Client: An arginine on one of the target's loops sits where both chains of my antibody Fv meet it. The target is a DUF5655 domain-containing protein from Methanomassiliicoccales, possibly just one domain of it.

The target sequence is: MITAKDLFAGDELAGRTFRALMDKVRSIYPDTDFEVVRELVVFSTIDRPFLWVWAPARGNTTYGDCPLVISFGLCYKVPPCRYTRIVQSSDDRWIYHIGIPGPDGICDTLLTMISKAYEDKSEDCD

The starting Fv is: VH: QVQLQQSGAELMKPGASVKISCKSTGYTYNDQFFEWIKQRPGHGLEWIGEILLFDGKTNYNEKFKGKATFTADTSSNTAYMQLSSLTFEDSAVYYCARAERGPPPLKMDYWGQGTSVTVSS VL: DIVMTQSPSSLSASLGGRVTITCKASQDIKKYLGWYQHRPGKGPRLLIHYGSTLQPGIPSRFSGGGSGRDYSFNISNLEPEDIATYYCLQLYGLNTFGGGTKLEIK

A model of the two together, with the target as the first chain:
């Protein structure tokens, strides 16, 4: 089994960025738990996943030099921002991928998007 | 719209090698695996393995190690599978599919039309 | 390796009817499972991912459910175009297909 530390081993910026993200999310949502699935770190509350964290491939044109991407689903579409890719996963659900440029990139705007993912209590929209 | 276009049917002799291709069109760059799947006549789908197009990382079903070799050409968005030392057991339709690397959950959302490989003496 | 046990291996049903197909995993796969349709002469098509999420444009008469090790797939209001072989696929570990279910309409 690969741990979150193992997943980002050898990429110090990704590791620091993940630590900053984890610390901020858990300070707001202390019931958050983690597991690694394939190469994704999955944040969950009471066995409900709400946030996926992963490292994009080098030279990715969507995320620039961001060491990490966060992903989450919403039942509504919002305008994209920088380092954002939106994928429709069903007729009424969209997946947002947002690059995090570093530990200092975990700003209030990003935390607001994470709070929307946490508050979206639905893997099923309805 | 995303399309996966596979190379045409192949008629091969035992002991030969064959290389089939899968070209992706109709989308912008993202992190994704190209999956390879085998279906022998009268059998179900069997996963061979995958390659991450962008950096060439591979994962193989143990059964196909030594039989299948994956490569990729990022500039043309094309993945390749080479089957070596062909036998009758390698006669099948081979599919490629796309699996997005990122969440949410892993899925093979686009498939090629299949490439028929026939091995006969 | 994660083993997917799919049943039944074949079934026959009437137009407008309903069918249920199941897959059981050898371990908890956390809903990382999809359902695929394979019509003769065509490439497979993804219908449902993450256990129950319908792909865009797939009719709601297709549905999926379950969790842990036990998953189900349903087709209601069967149409002639539903003649196909159906597969589950787990993606929690290295990918593994179920054995398939051949559906015929009588």
């Amino acid at each position: 089994m690969i741990t979150a530390k193992d997943l980002f081993a050898g990429d110090e910026l990704a590791g620091r960025t993940f630590r900053a993200l984890m610390d901020k999310v858990r300070s707001i949502y202390p019931d958050t738990d983690f597991e690694v699935v394939r190469e994704l770190v999955v944040f969950s509350t009471i066995d409900r996943p709400f946030l996926w964290v992963w490292a994009p491939a080098r030279g990715n044109t969507t995320y620039g030099d961001c060491p990490l991407v966060i992903s989450f689903g919403l039942c509504y579409k919002v305008p994209p921002c920088r380092y954002t890719r939106i994928v429709q996963s069903s007729d009424d659900r969209w997946i947002y991928h947002i690059g995090i440029p570093g530990p200092d990139g975990i700003c209030d705007t990003l935390l607001t998007m994470i709070s929307k993912a946490y508050e979206d209590k639905s893997e099923d929209c309805d | 719209q995303v399309q996966l276009q596979q190379s045409g049917a192949e008629l091969m002799k035992p002991g030969a090698s064959v290389k089939i291709s899968c070209k992706s069109t109709g989308y912008t760059y993202n992190d994704q695996f190209f999956e390879w799947i085998k279906q022998r006549p009268g059998h179900g789908l069997e996963w061979i393995g995958e390659i991450l197009l962008f950096d060439g990382k591979t994962n193989y079903n143990e059964k196909f190690k030594g039989k299948a070799t994956f490569t990729a050409d990022t500039s043309s968005n094309t993945a390749y599978m080479q089957l070596s030392s062909l036998t009758f057991e390698d006669s099948a339709v081979y599919y490629c599919a796309r699996a997005e690397r990122g969440p949410p959950p892993l899925k093979m959302d686009y498939w090629g039309q299949g490439t028929s490989v026939t091995v006969s003496s | 390796d994660i083993v997917m046990t799919q049943s039944p291996s074949s079934l026959s049903a009437s137009l407008g009817g309903r069918v249920t197909i199941t897959c059981k995993a050898s371990q908890d796969i956390k809903k990382y499972l999809g359902w695929y349709q394979h019509r003769p002469g065509k490439g497979p098509r993804l219908l449902i991912h993450y256990g129950s999420t319908l792909q865009p444009g797939i009719p709601s008469r297709f549905s999926g459910g379950g969790s842990g090790r036990d998953y189900s797939f349903n087709i209601s209001n069967l149409e002639p175009e539903d003649i196909a072989t159906y597969y589950c696929l787990q993606l929690y570990g290295l990918n593994t297909f179920g054995g398939g279910t051949k559906l015929e309409i009588k």

Consultant: That is Arg38, which forms a salt bridge with H:Glu50 and hydrogen bonds with CDR-L3. H: and L: mark the antibody's heavy and light chains, each numbered sequentially, and target residues have no prefix. Every structure here is computed, and every binding outcome is inferred from those structures without measurement. Each step is compared with the parent sequence, the best design up to that point.

Client: With glutamate in place of L:Pro56, would the binder hold the target more firmly?

Consultant: No, far less firmly, the prediction says. This CDR-L2 proline rests against the target strand at Gln88, Ser89 and Ser90. Glutamate finds no stable partner, and L:His49 loses its contact with Ser89 too. A compact, rigid ring seems to suit this strand better than a flexible, charged side chain.

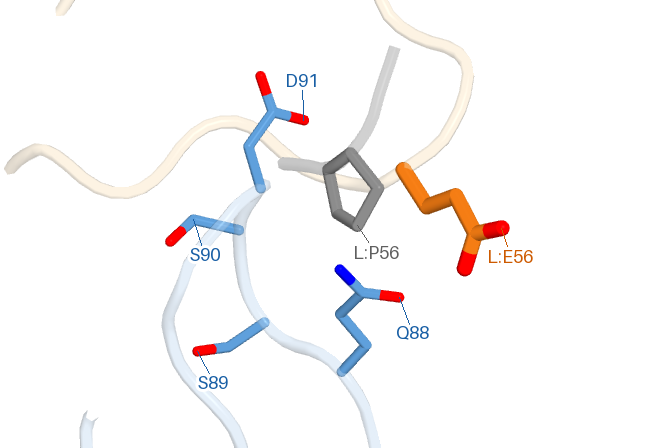
Glutamate in place of L:Pro56 near Gln88, Ser89, Ser90 and Asp91, with the old side chain gray, the new one orange and target residues blue. Here and below, any dashes link polar atoms that lie close in one sampled model; a bond that most other predictions lack is treated as absent in the text.

Client: Explain what glycine in place of H:Arg101 does to binding.

Consultant: It severely impairs predicted binding. The arginine, in CDR-H3, pairs with Glu39 and hydrogen-bonds to the backbone of Ala55. Glycine can do neither and only grazes Trp52. The whole binder shifts, suggesting that the arginine helps set its position.

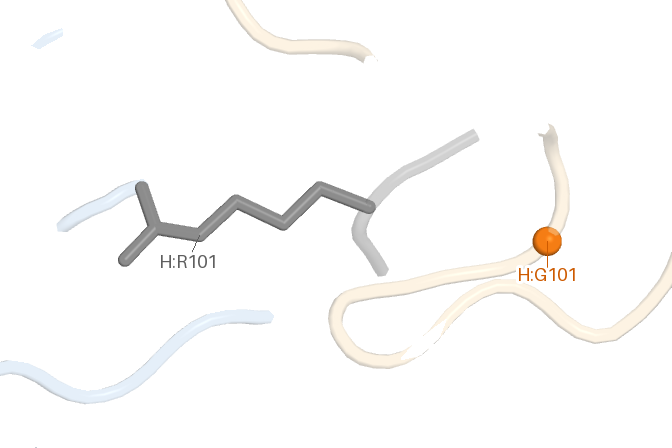
Glycine in place of H:Arg101, with the old binder laid onto the new pose and no target residue near enough to draw.

Client: Is binding better with tyrosine in place of H:Phe54, or not?

Consultant: Not better; it is predicted to be about unchanged. The CDR-H2 phenylalanine lies against Ala57, Arg58 and Gly59, while tyrosine keeps only Gly59 and its hydroxyl gains no hydrogen bond. Close packing of a ring against that loop may be worth little.

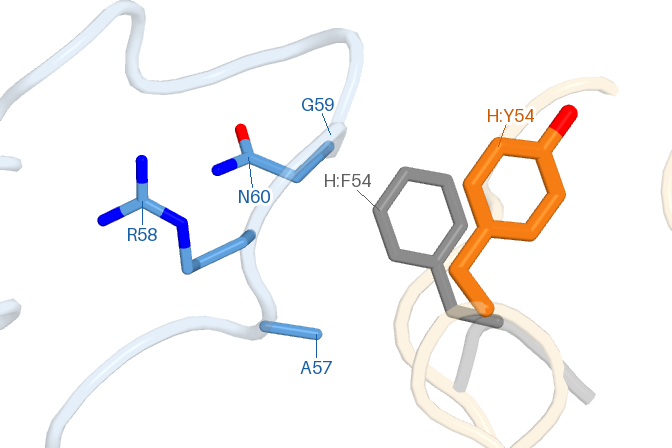
Tyrosine in place of H:Phe54, beside Ala57, Arg58, Gly59 and Asn60.

Client: Pick the word for lysine in place of L:Tyr32: stronger or weaker?

Consultant: Much weaker, as modelled. The tyrosine in CDR-L1 covers Val37, and a charged lysine is probably a poor partner for that nonpolar surface. The variant has no reliable predicted placement, so I cannot describe its contacts.

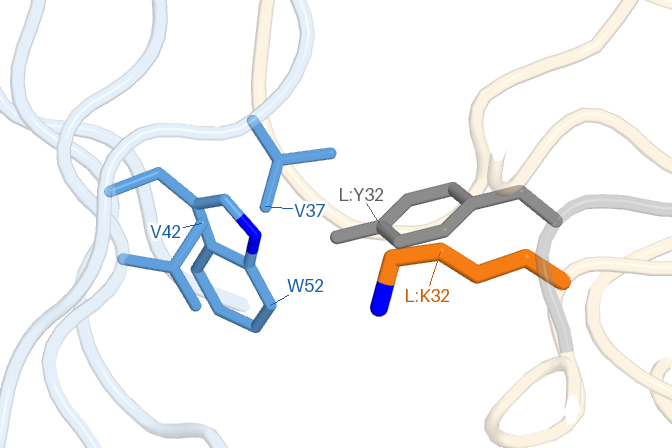
Lysine in place of L:Tyr32, with Val37, Val42 and Trp52.

Client: What would you expect leucine in place of L:Asn95 to do, if anything?

Consultant: Probably nothing to predicted binding. The CDR-L3 asparagine hydrogen-bonds to Arg38, whereas leucine just leans on it, and the backbone bonds from L:Leu91 and L:Gly93 to Arg38 disappear. New contacts may compensate: H:Phe33 meets Glu39, and L:Tyr92 bonds to Glu35.

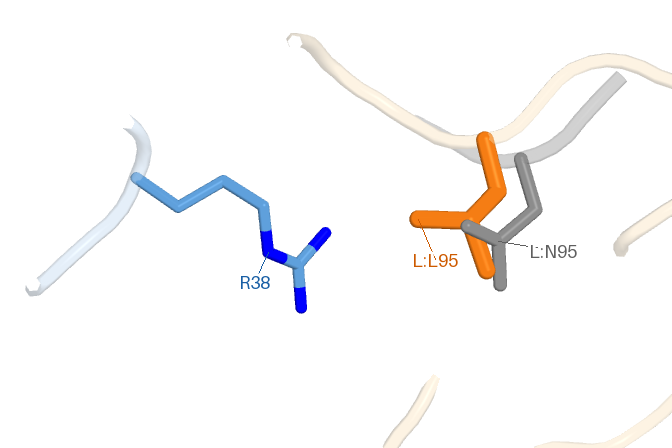
Leucine in place of L:Asn95, next to Arg38.

Client: Would phenylalanine in place of L:Gly93 give a firmer hold?

Consultant: No, the computed hold is about as firm as before. The glycine's backbone bonds to Arg38, while phenylalanine hardly reaches it. The backbone of L:Leu94 picks up such a bond, so CDR-L3 appears to have more than one way of holding this arginine. The H:Arg101 salt bridge to Glu39 also drops out, with no evident net cost.

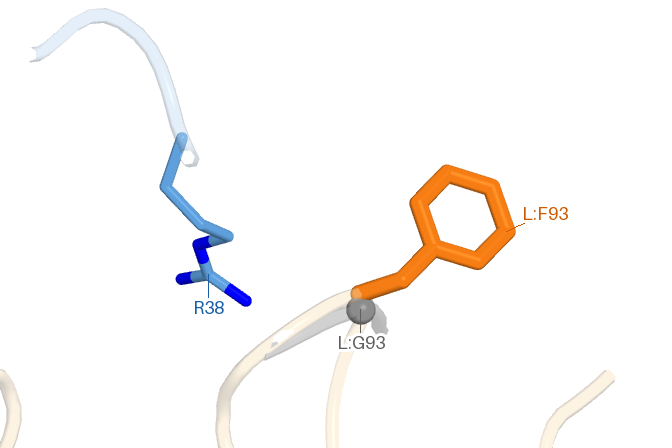
Phenylalanine in place of L:Gly93, next to Arg38.

Client: Explain the effect of lysine in place of H:Asn30.

Consultant: It leaves predicted binding essentially unchanged. Neither residue makes lasting contact with the target from this CDR-H1 position, so the added charge has no partner. Nearby, H:Tyr29 gains a hydrogen bond to Tyr63, while H:Pro103 loses its backbone bond to His97.

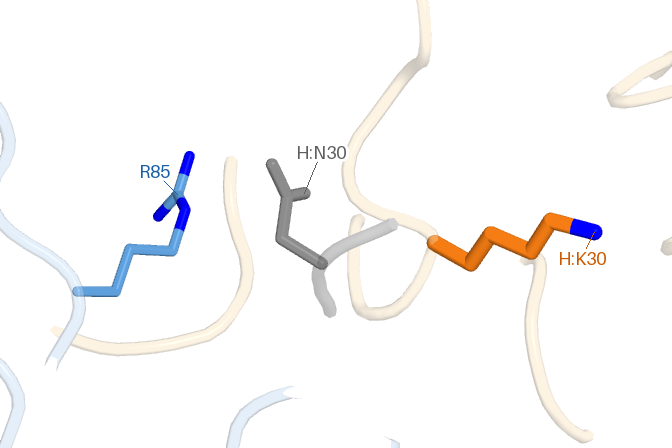
Lysine in place of H:Asn30, shown with Arg85.

Client: Is binding any better with asparagine in place of H:Tyr29?

Consultant: No, it is modelled as much the same. The tyrosine only brushes Asn60 and Thr62. Asparagine hydrogen-bonds to Asn60, as does its neighbour H:Asn30, but H:Arg101 loses its bond to Ala55. Those changes may offset each other. The parent sequence is still the starting design.

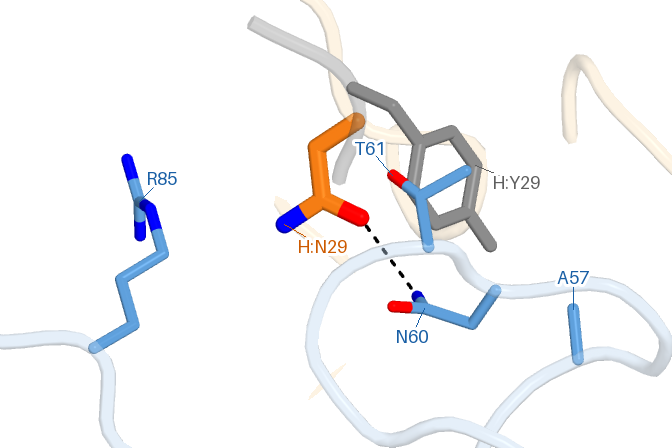
Asparagine in place of H:Tyr29, among Ala57, Asn60, Thr61 and Arg85.

Client: Stronger or weaker with methionine in place of L:Tyr32?

Consultant: Weaker in the prediction, though less drastically than with lysine. Methionine is nonpolar but makes only glancing contact with Val37, and the L:Gly93 backbone bond to Arg38 is lost. Together, the two substitutions suggest that this spot needs a broad ring as well as an uncharged side chain.

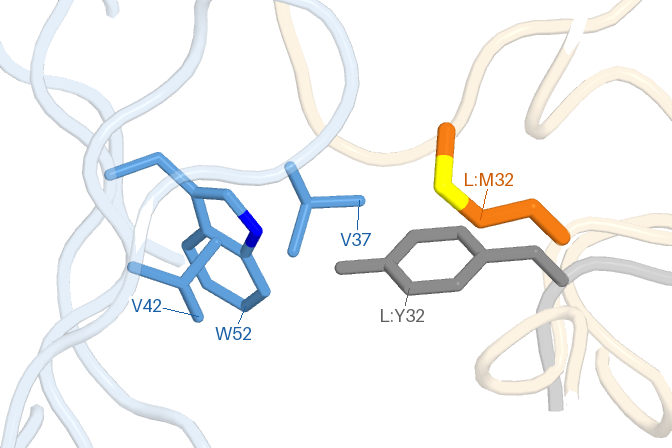
Methionine in place of L:Tyr32, with Val37, Val42 and Trp52.

Client: What do you expect from alanine in place of H:Lys57?

Consultant: It probably weakens binding. The CDR-H2 lysine forms a salt bridge with Glu39, and the short, neutral alanine makes no sustained contact. H:Pro103 also loses contacts with Trp54 and His97, but that happens in harmless steps too, so the missing charge pair is the likelier cause.

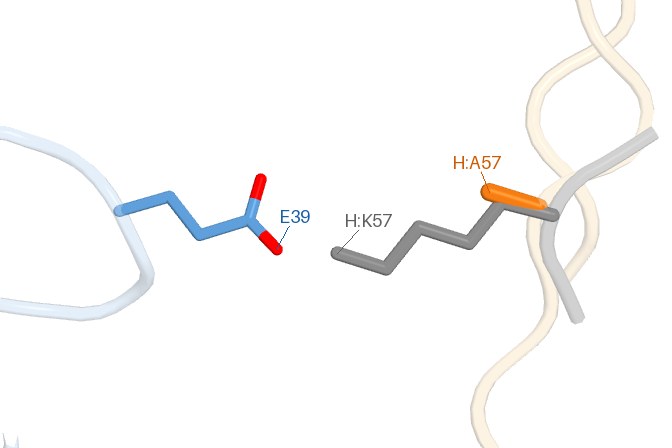
Alanine in place of H:Lys57, shown with Glu39.

Client: With alanine in place of H:Arg101, would the binder hold on more firmly?

Consultant: No, it is predicted to hold far less firmly, and the complex has no trustworthy arrangement. A methyl group cannot replace arginine's bonds to Glu39 and Ala55. Since alanine fares as poorly as glycine, extra backbone flexibility is unlikely to be the whole explanation for the glycine result.

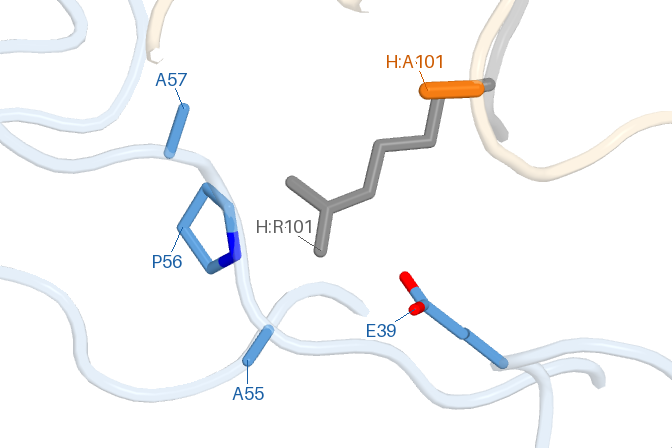
Alanine in place of H:Arg101, with the variant laid onto the parent's pose beside Glu39, Ala55, Pro56 and Ala57.

Client: Explain what serine in place of H:Pro103 does.

Consultant: It enhances predicted binding, and this variant becomes the parent sequence. The CDR-H3 proline packs against Leu40, Trp52, Trp54 and Ser71, with a backbone bond to His97. Serine merely skims His97, while H:Leu106 now meets Leu40. The contacts do not readily explain the gain, although removing proline's backbone constraint may let the loop settle more comfortably.

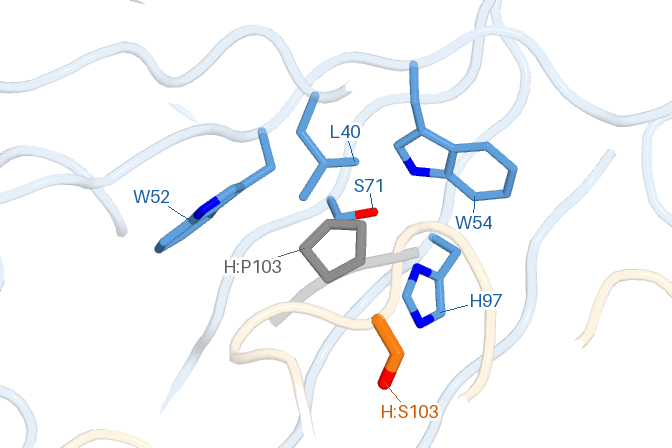
Serine in place of H:Pro103, among Leu40, Trp52, Trp54, Ser71 and His97.

Client: Is binding better with tyrosine in place of H:Arg101, or not?

Consultant: Not better. It is computed to be far worse. Tyrosine is large enough to lie against Glu39 and Trp54, but supplies neither the salt bridge nor the bond to Ala55. CDR-H1 also loses packing against Tyr63 and Ala57. With glycine and alanine, this suggests that the position needs arginine's combination of reach, charge and hydrogen bonding, and that bulk alone is insufficient.

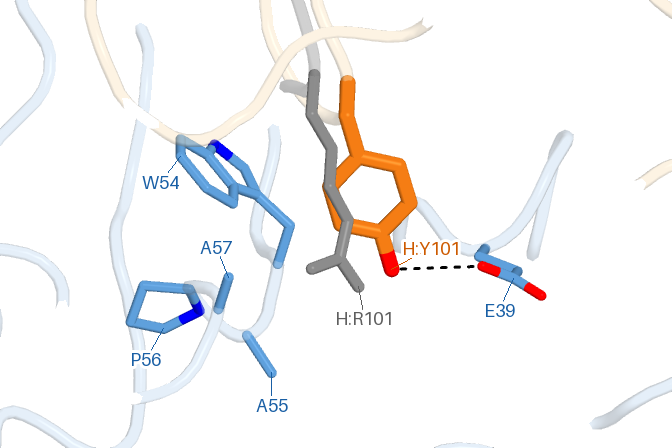
Tyrosine in place of H:Arg101, with Glu39, Trp54, Ala55, Pro56 and Ala57.

Client: Which word fits glutamate in place of H:Gly102, stronger or weaker?

Consultant: Weaker, by prediction. In the parent sequence, this CDR-H3 glycine hydrogen-bonds through its backbone to Ser71 and His97. Glutamate gains a salt bridge with Arg85 and both bonds to and packs against His97, but gives up Ser71. I infer that the close backbone approach glycine allows is worth more than the new charge pair.

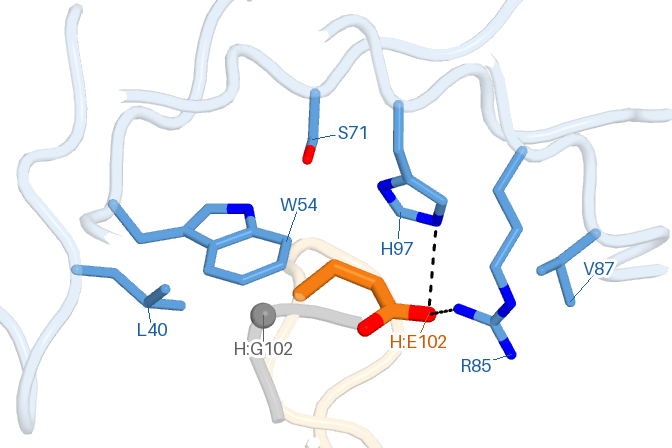
Glutamate in place of H:Gly102, among Leu40, Trp54, Ser71, Arg85, Val87 and His97.

Client: What would you expect of methionine in place of L:Leu54?

Consultant: Probably no change in binding. Both nonpolar side chains sit at the fringe of the interface in CDR-L2, scarcely meeting Ser89 and Ser90. H:Pro104 loses its packing against Ile95, apparently without penalty.

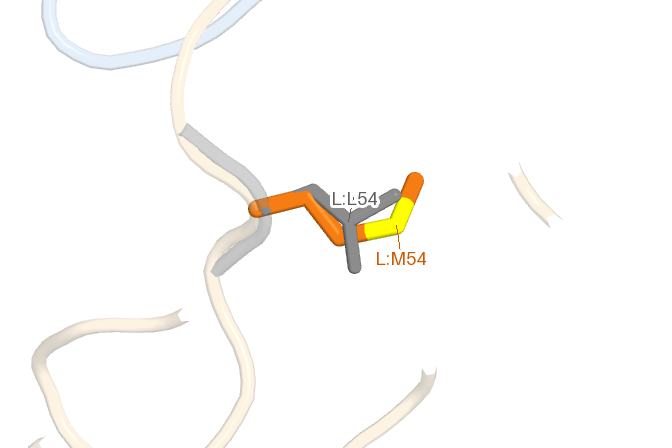
Methionine in place of L:Leu54, with no target residue near enough to draw.

Client: Would phenylalanine in place of H:Tyr27 tighten the hold?

Consultant: No, the modelled hold stays about the same. In the parent sequence, this CDR-H1 tyrosine packs against Arg85 and hydrogen-bonds to it. Phenylalanine lacks the hydroxyl and keeps neither contact, so they seem to contribute little.

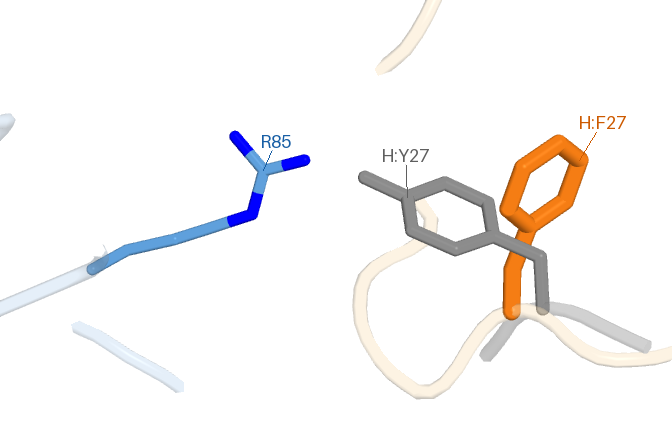
Phenylalanine in place of H:Tyr27, shown with Arg85.

Client: Explain what alanine in place of H:Phe54 does to binding.

Consultant: It enhances predicted binding, so the substitution is kept. The ring's packing against Ala57, Arg58 and Gly59 gives way to light contact with Ala57, Arg58 and Asn60. H:Asn30 now packs against Asn60 and bonds to the Gly59 backbone, and H:Tyr29 bonds to Tyr63, although CDR-H3 loses contacts with Leu40 and Ile95. Removing the ring plausibly lets the target loop settle against CDR-H1. That fits the earlier tyrosine, which keeps the bulk and brings no gain.

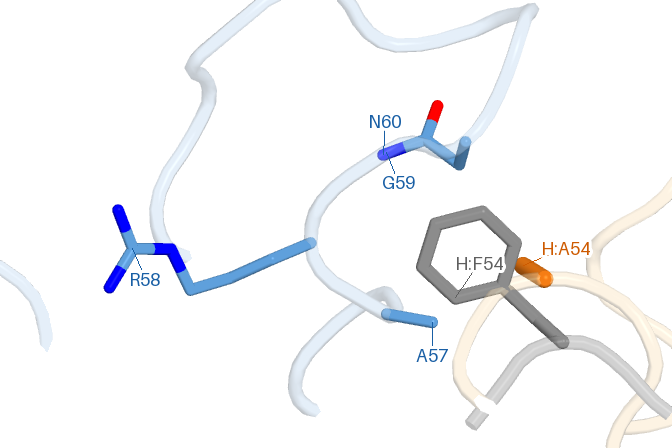
Alanine in place of H:Phe54, beside Ala57, Arg58, Gly59 and Asn60.

Client: Which design is best overall?

Consultant: The one with serine in place of H:Pro103 and alanine in place of H:Phe54. It is predicted to bind far better than the starting design, and its interface is modelled with confidence.

Its sequence is: VH: QVQLQQSGAELMKPGASVKISCKSTGYTYNDQFFEWIKQRPGHGLEWIGEILLADGKTNYNEKFKGKATFTADTSSNTAYMQLSSLTFEDSAVYYCARAERGSPPLKMDYWGQGTSVTVSS VL: DIVMTQSPSSLSASLGGRVTITCKASQDIKKYLGWYQHRPGKGPRLLIHYGSTLQPGIPSRFSGGGSGRDYSFNISNLEPEDIATYYCLQLYGLNTFGGGTKLEIK

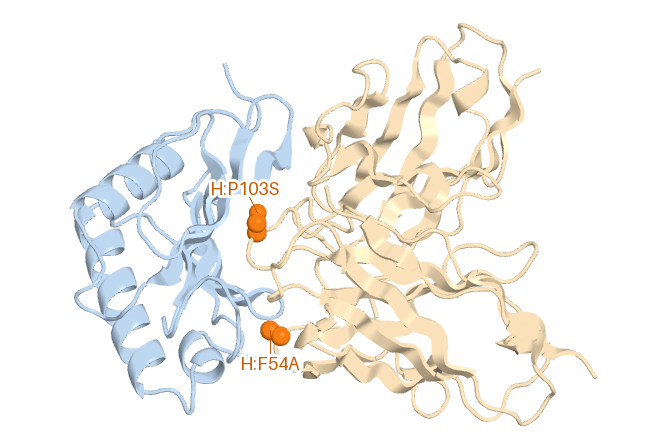
The whole final complex, with the target pale blue, the binder pale orange and the side chains that differ from the start as orange spheres.

Client: So what does this target want from a binder?

Consultant: The predictions favor arginine at H:101, which in the final design lies against Trp54 and bonds to the Ala55 backbone, and a positive side chain at H:57 to pair with Glu39. They favor an aromatic ring at L:32 over Val37, proline at L:56 against Gln88 to Ser90, and glycine at H:102. Arg38 stays held by H:Glu50 and a fairly tolerant CDR-L3. Salt bridges from H:Glu100 to Arg85, L:Lys30 to Glu35 and L:Lys31 to Glu123 persist, though no step tests them.

The predictions also favor less bulk or constraint in two places: serine at H:103, and alanine at H:54, with CDR-H1 hydrogen-bonding along the loop from Ala57 to Tyr63. They argue against removing the positive side chains at H:57 and H:101, and against putting charge at L:32, L:56 or H:102, even where it creates a new salt bridge.